Student: Which part of the target's surface does this nanobody cover?

The target is a bacterial plasmid stabilization protein: MIQLVWTHTFARTARRFLKRTPHLRGEFEHTLRQLEEDPSHPKLRLHPLKGKLAGKHAVSLTYSHRIVLILALEDDQIILLDVGTHDQAYR

The starting nanobody is: QVQLVESGGGLAKPGGSLRLSCVATGTISGEYIAGWYRQAPGKDRELVAEILSRSVTKYADSVKGRFTISRDDAKNAVYLQMSDLKSEDTAVYYCNIYVYRFRGGEIYDTDYWGQGTRVTVSS

Modelled complex:
Amino acid sequence: MIQLVWTHTFARTARRFLKRTPHLRGEFEHTLRQLEEDPSHPKLRLHPLKGKLAGKHAVSLTYSHRIVLILALEDDQIILLDVGTHDQAYR
Amino acid sequence: QVQLVESGGGLAKPGGSLRLSCVATGTISGEYIAGWYRQAPGKDRELVAEILSRSVTKYADSVKGRFTISRDDAKNAVYLQMSDLKSEDTAVYYCNIYVYRFRGGEIYDTDYWGQGTRVTVSS
Repeated sequence: MIQLVWTHTFARTARRFLKRTPHLRGEFEHTLRQLEEDPSHPKLRLHPLKGKLAGKHAVSLTYSHRIVLILALEDDQIILLDVGTHDQAYR
Repeated sequence: QVQLVESGGGLAKPGGSLRLSCVATGTISGEYIAGWYRQAPGKDRELVAEILSRSVTKYADSVKGRFTISRDDAKNAVYLQMSDLKSEDTAVYYCNIYVYRFRGGEIYDTDYWGQGTRVTVSS
């Protein structure tokens, strides 16, 4: 079982996401559970990021939203960095 | 309630070393991130180091290669090993623990701060 570590930024952007899109709360909770159980599950579409986000990964939450994260699987942990659309995921 | 007690500050010469310790009293309920911040007179508090997992740490550019953050969960302790100290490292250093919980679709989080320990680096 993978432990999810929430950063300050992730908590802030997650609150904003849930406030703006409350109908996606179920998807958000399911995606987090899937990360805990199997981060390689095909529906997550886990993929590395490039450029100034090199060394980080993303998983799909919806067609337009993603979760940005760091894999620390040697520690059985995933560090959650940000959630939102592509242009919002950095804040 | 959680209280953070910092220690290990003091006077050092340039090139010297100090080890800061932060011990949490009480029970930390949930997962947390730990860090060290500092504030020099007349300046804003800034992040020095943060430990996100056992293998994932983050440092301010000004301290990379000189400072090392670590934690000991059995002792509820967070440490900052400071080496090659410089005058610009003079500040009050604060321990931070950020605790979060996601439950029932709601996010609950709290920052805990120590009272600070002074580090002075001078000739």

Tutor: It covers a patch of strands and the helices beside them. CDR1 lies near the target's Gln3 and Val5, CDR2 near Glu74, Asp75 and Ile79, and CDR3 across Trp6 and the helices. Numbering is sequential along each chain, not an antibody scheme. All structures and binding effects here are computed, so experiments might show something different.

Student: The first step is S53Y in CDR2, where the serine hydrogen-bonds to the target's Asp75. What happens?

Tutor: The variant is a much poorer predicted binder. It has no reliable placement on the target, perhaps because the ring cannot fit where a small hydroxyl does.

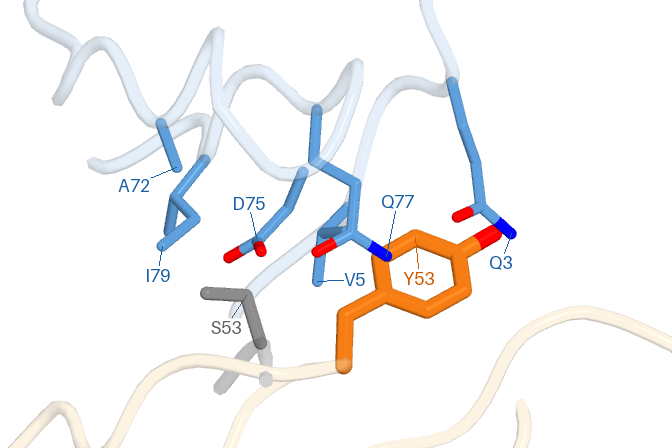
S53Y laid onto the earlier pose near Asp75 and Gln77, with the old side chain gray, the new one orange and target residues blue. Each close-up shows one of several predicted models, with close polar atoms joined by dashes; the text goes by what most predictions agree on, which may be fewer bonds.

Student: How about E31I in CDR1? The glutamate rests against the target's Gln3 and hydrogen-bonds to it.

Tutor: That is predicted to be harmless, with no real gain, so Glu31 stays. Isoleucine touches Gln3 and Val5, possibly trading the hydrogen bond for nonpolar contact of similar worth.

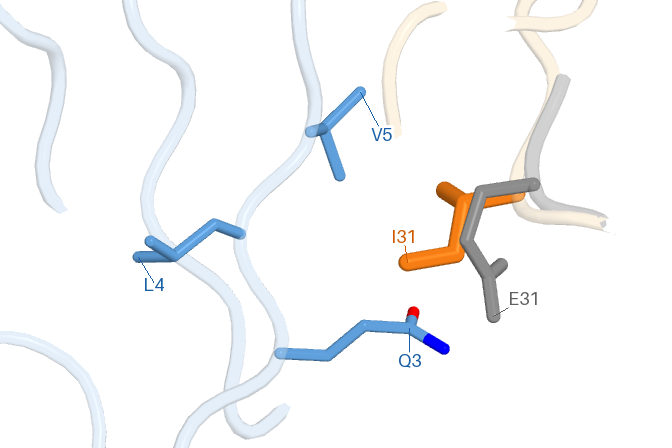
E31I beside the target's Gln3, Leu4 and Val5.

Student: And I33L, also in CDR1, where isoleucine meets the target's Val5 and Thr7?

Tutor: The calculation favors it, making this the best design so far. Leucine keeps only Val5, and the binder's Tyr100 loses a bond to the target's Leu4 backbone, so the contacts don't explain the gain.

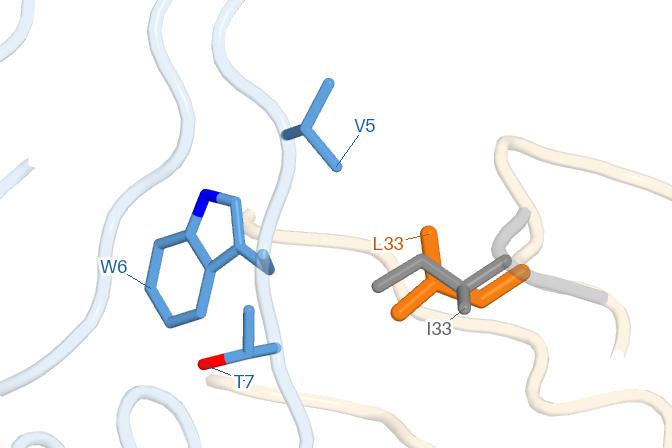
I33L with the target's Val5, Trp6 and Thr7.

Student: Next is S55K in CDR2. Ser55 hydrogen-bonds to the target's Glu74 and Asp75.

Tutor: Lysine is predicted to be harmful and is dropped. It forms a salt bridge with Glu74, but both Ser55's and Ser53's bonds to Asp75 disappear. One charge pair apparently cannot replace that network.

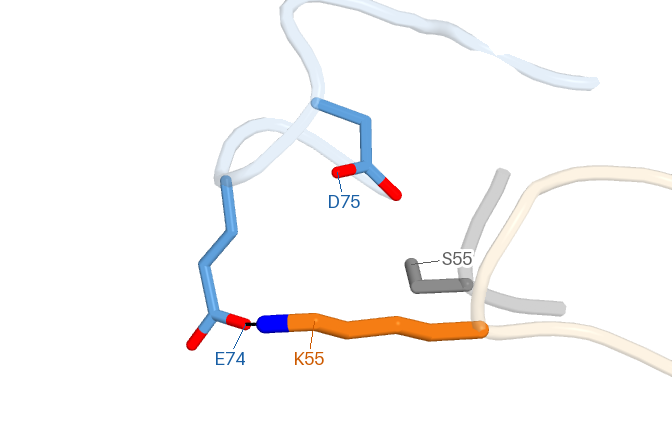
S55K next to the target's Glu74 and Asp75.

Student: What does D109E do in CDR3, where aspartate forms a salt bridge with the target's Arg15?

Tutor: It gives a poorer predicted binder and is set aside. Glutamate keeps the bridge, so the contacts offer no clear cause.

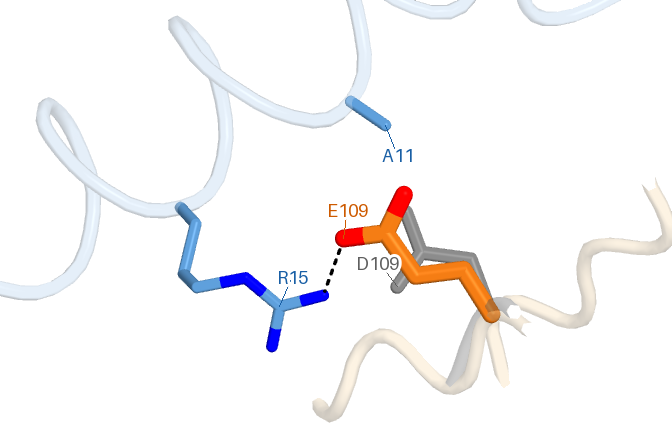
D109E with the target's Ala11 and Arg15.

Student: Take L52I in CDR2. The leucine lies against the target's Ile79.

Tutor: The calculation strongly disfavors it, so Leu52 remains. Isoleucine still reaches Ile79, but the neighboring Ser53 loses its bond to Asp75. Branching close to the backbone may nudge the loop.

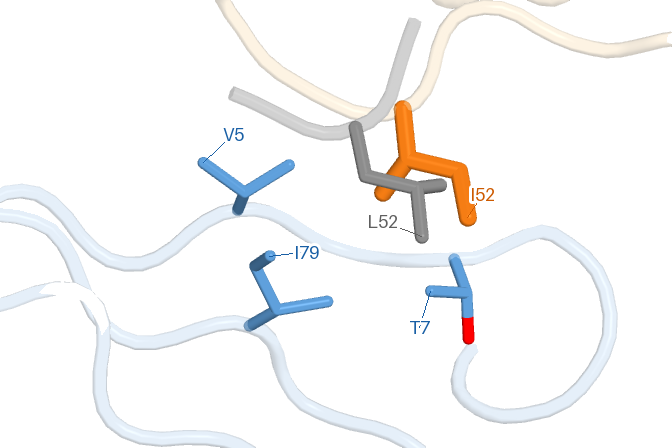
L52I near the target's Val5, Thr7 and Ile79.

Student: What about L33V/S55T? Leu33 touches the target's Val5, and Ser55 bonds to Glu74 and Asp75.

Tutor: The pair is predicted to be very harmful, and neither is kept. Valine only grazes Val5 and Trp6, while threonine holds Asp75 but lets go of Glu74. Either loss could be responsible.

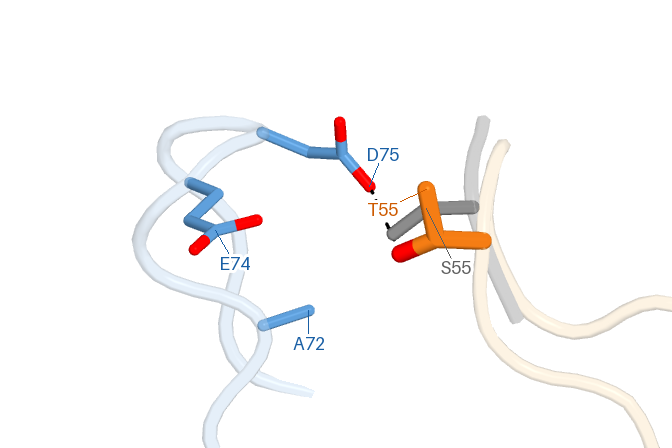
S55T, one of the paired changes, near the target's Glu74 and Asp75.

Student: Then D111S in CDR3, whose aspartate hydrogen-bonds to the target's His8?

Tutor: This is a poorer predicted binder, so Asp111 stays. Serine hardly reaches His8. The binder's Glu50 and Asn96 bond to that histidine instead, but seemingly don't compensate.

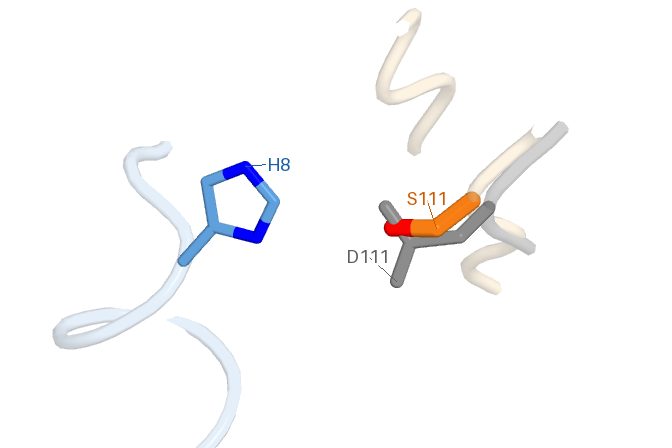
D111S beside the target's His8.

Student: Now G30S/D109E. Gly30 in CDR1 has no lasting target contact, and Asp109 pairs with Arg15.

Tutor: Together they are predicted to be helpful, and this becomes the best design so far. Glu109 keeps the salt bridge, and Ser30 makes no lasting contact either. Elsewhere, the binder's Val56 gains the target's Ile70 and Tyr98 gains Thr7, though Glu31's bond to Gln3 is among the losses. Since D109E alone was disfavored, serine probably supplies the benefit, perhaps by steadying the loop.

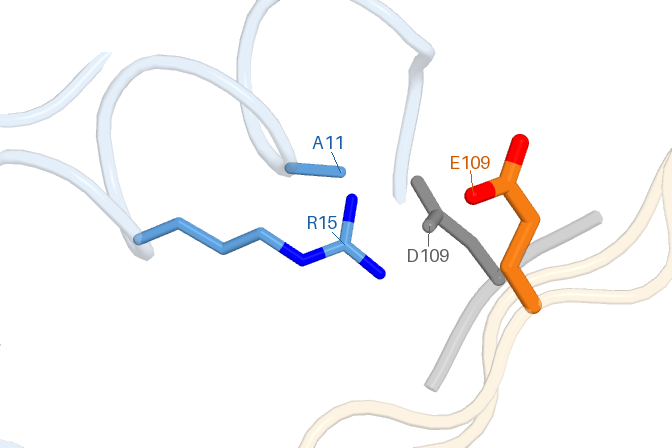
D109E, one of the paired changes, with the target's Ala11 and Arg15.

Student: How does S53Q fare, replacing the serine bonded to the target's Asp75?

Tutor: It is heavily disfavored by the calculation and discarded. Glutamine leans on Gln77 instead, and the binder's Ser55 loses Glu74. Taken with the tyrosine result, this suggests the site needs a small residue.

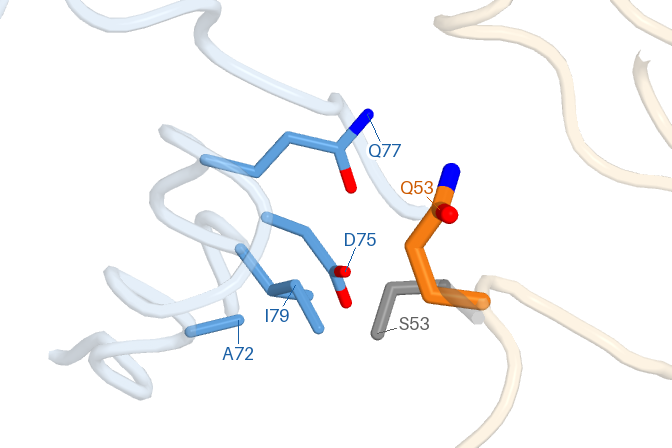
S53Q near the target's Asp75, Gln77 and Ile79.

Student: Consider L33Y/Y98H. Leu33 contacts the target's Val5, and Tyr98 in CDR3 covers Thr7 and His8.

Tutor: The result is a far poorer predicted binder, so both are dropped. Tyr33 moves from Val5 to Thr7 and His8, while His98 retains only His8. Uncovering the nonpolar Val5 may hurt, but the two effects can't be separated.

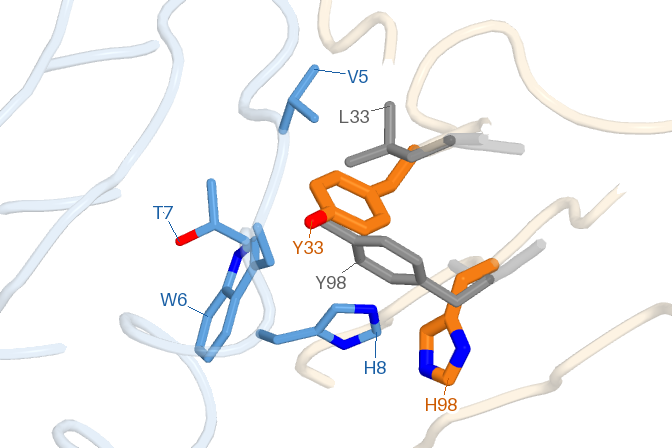
L33Y/Y98H along the target's Val5 through His8.

Student: And L33I, which replaces the leucine on the target's Val5 with the original residue?

Tutor: That is a better predicted binder and the new best design so far. Isoleucine touches both Val5 and Thr7. The binder's Ser30 now bonds to Gln3 and, through backbone, to Gln77, while Glu109 loses its salt bridge. Leucine was favored earlier, so the preference seems to depend on the surroundings, possibly Ser30.

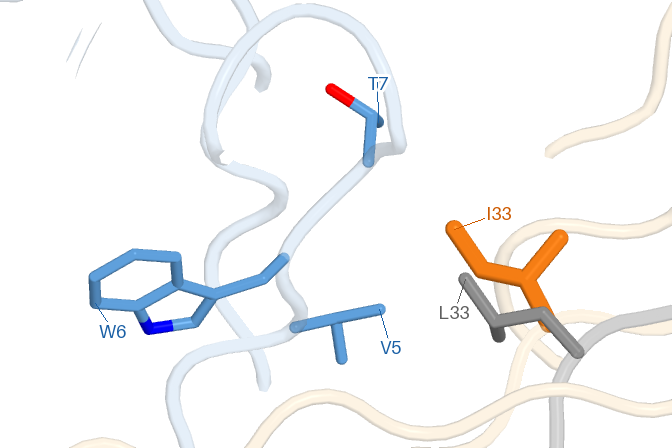
L33I with the target's Val5, Trp6 and Thr7.

Student: What of I107D in CDR3? Ile107 nestles against the target's Trp6, Ala14 and Arg15, with a backbone bond to Arg15.

Tutor: Aspartate is predicted to be severely harmful and is rejected. No dependable pose emerges. Despite the nearby arginine, burying a charge against this largely nonpolar patch is probably costly.

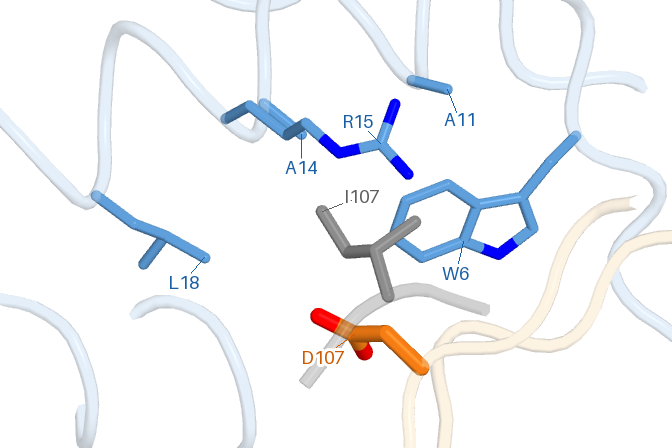
I107D laid onto the earlier pose near the target's Trp6, Ala14 and Arg15.

Student: Next comes S30Y, at the serine bonded to the target's Gln3 and Gln77.

Tutor: The calculation disfavors it sharply, so Ser30 stays. Tyrosine finds no stable contact, and the binder's Glu31 slips off Val5. The bulky ring may prevent CDR1 from sitting close.

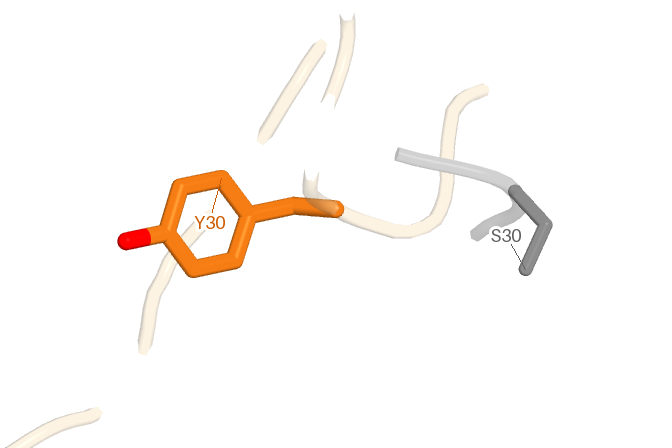
S30Y, with the old binder laid onto the new pose and no target residue close enough to draw.

Student: How about Y100W/F102R in CDR3? Tyr100 spans the target's Trp6, Thr7, His8 and Ala11 and bonds to His8. Phe102 sits among Trp6, Leu18, Phe28, Glu29 and Leu32.

Tutor: This makes a much poorer predicted binder and isn't kept. Trp100 shifts to Leu4, Val5 and Trp6. Arg102 touches Trp6 and forms a salt bridge with Glu29, but leaves Leu18, Phe28 and Leu32. Vacating that hydrophobic pocket is a plausible cause, though the tryptophan may contribute too.

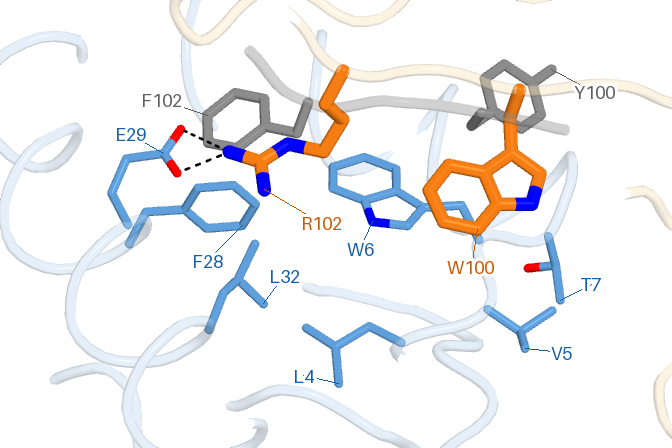
Y100W/F102R near the target's Trp6, Phe28, Glu29 and Leu32.

Student: And Y32F/S55K? Tyr32 in CDR1 just brushes the target's Val5, while Ser55 bonds to Glu74 and Asp75.

Tutor: These are predicted to be very harmful together and are dropped. Phe32 has no persistent contact, and the binder's Glu31 and Ile33 lose Val5. Lysine again pairs with Glu74 while the Asp75 bonds from positions 53 and 55 vanish. It probably contributes, but the phenylalanine's share is unknown.

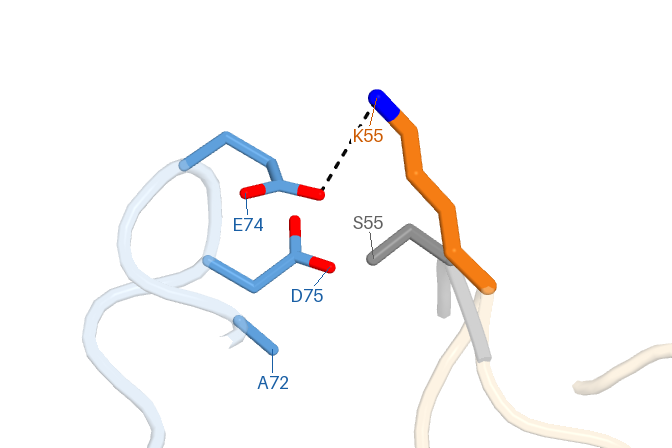
S55K, one of the paired changes, beside the target's Glu74 and Asp75.

Student: Which design is best overall?

Tutor: The one carrying G30S/D109E, with position 33 back at isoleucine. It is a far better predicted binder than the start, and its interface is modelled with confidence.

Its sequence is: QVQLVESGGGLAKPGGSLRLSCVATGTISSEYIAGWYRQAPGKDRELVAEILSRSVTKYADSVKGRFTISRDDAKNAVYLQMSDLKSEDTAVYYCNIYVYRFRGGEIYETDYWGQGTRVTVSS

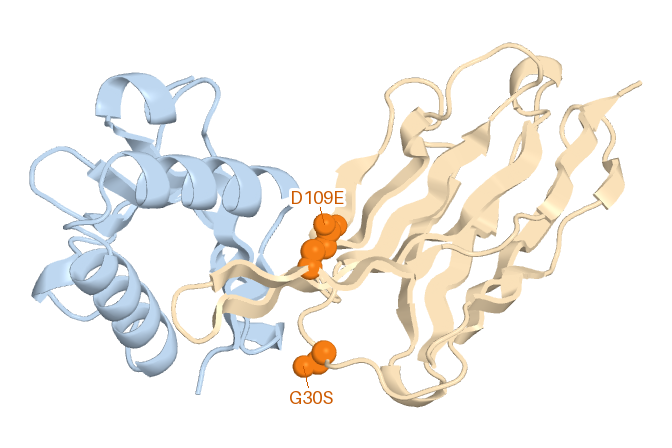
The final complex, target pale blue and binder pale orange, with side chains that differ from the start as orange spheres.

Student: So what does this target want from a binder?

Tutor: The predictions favor aromatic and hydrophobic side chains in CDR3: Tyr98 and Tyr100 around the target's Thr7 and His8, Phe102 in the pocket of Trp6, Leu18, Phe28 and Leu32, and Ile107 against Trp6 and Ala14. Aspartate is preferred to serine at the binder's position 111, while Glu109 has no demonstrated benefit of its own.

In CDR2, they favor small hydroxyls, Ser53 and Ser55, for the target's acidic Glu74 and Asp75, with Leu52 and Val56 covering Ile79. In CDR1, they favor serine at 30, near Gln3 and Gln77, and isoleucine or leucine at 33, against Val5.

They argue against bulk at binder positions 30 and 53, isoleucine at 52, lysine at 55 and aspartate at 107. A new salt bridge is not expected to pay when it costs close hydrogen bonds or hydrophobic contact.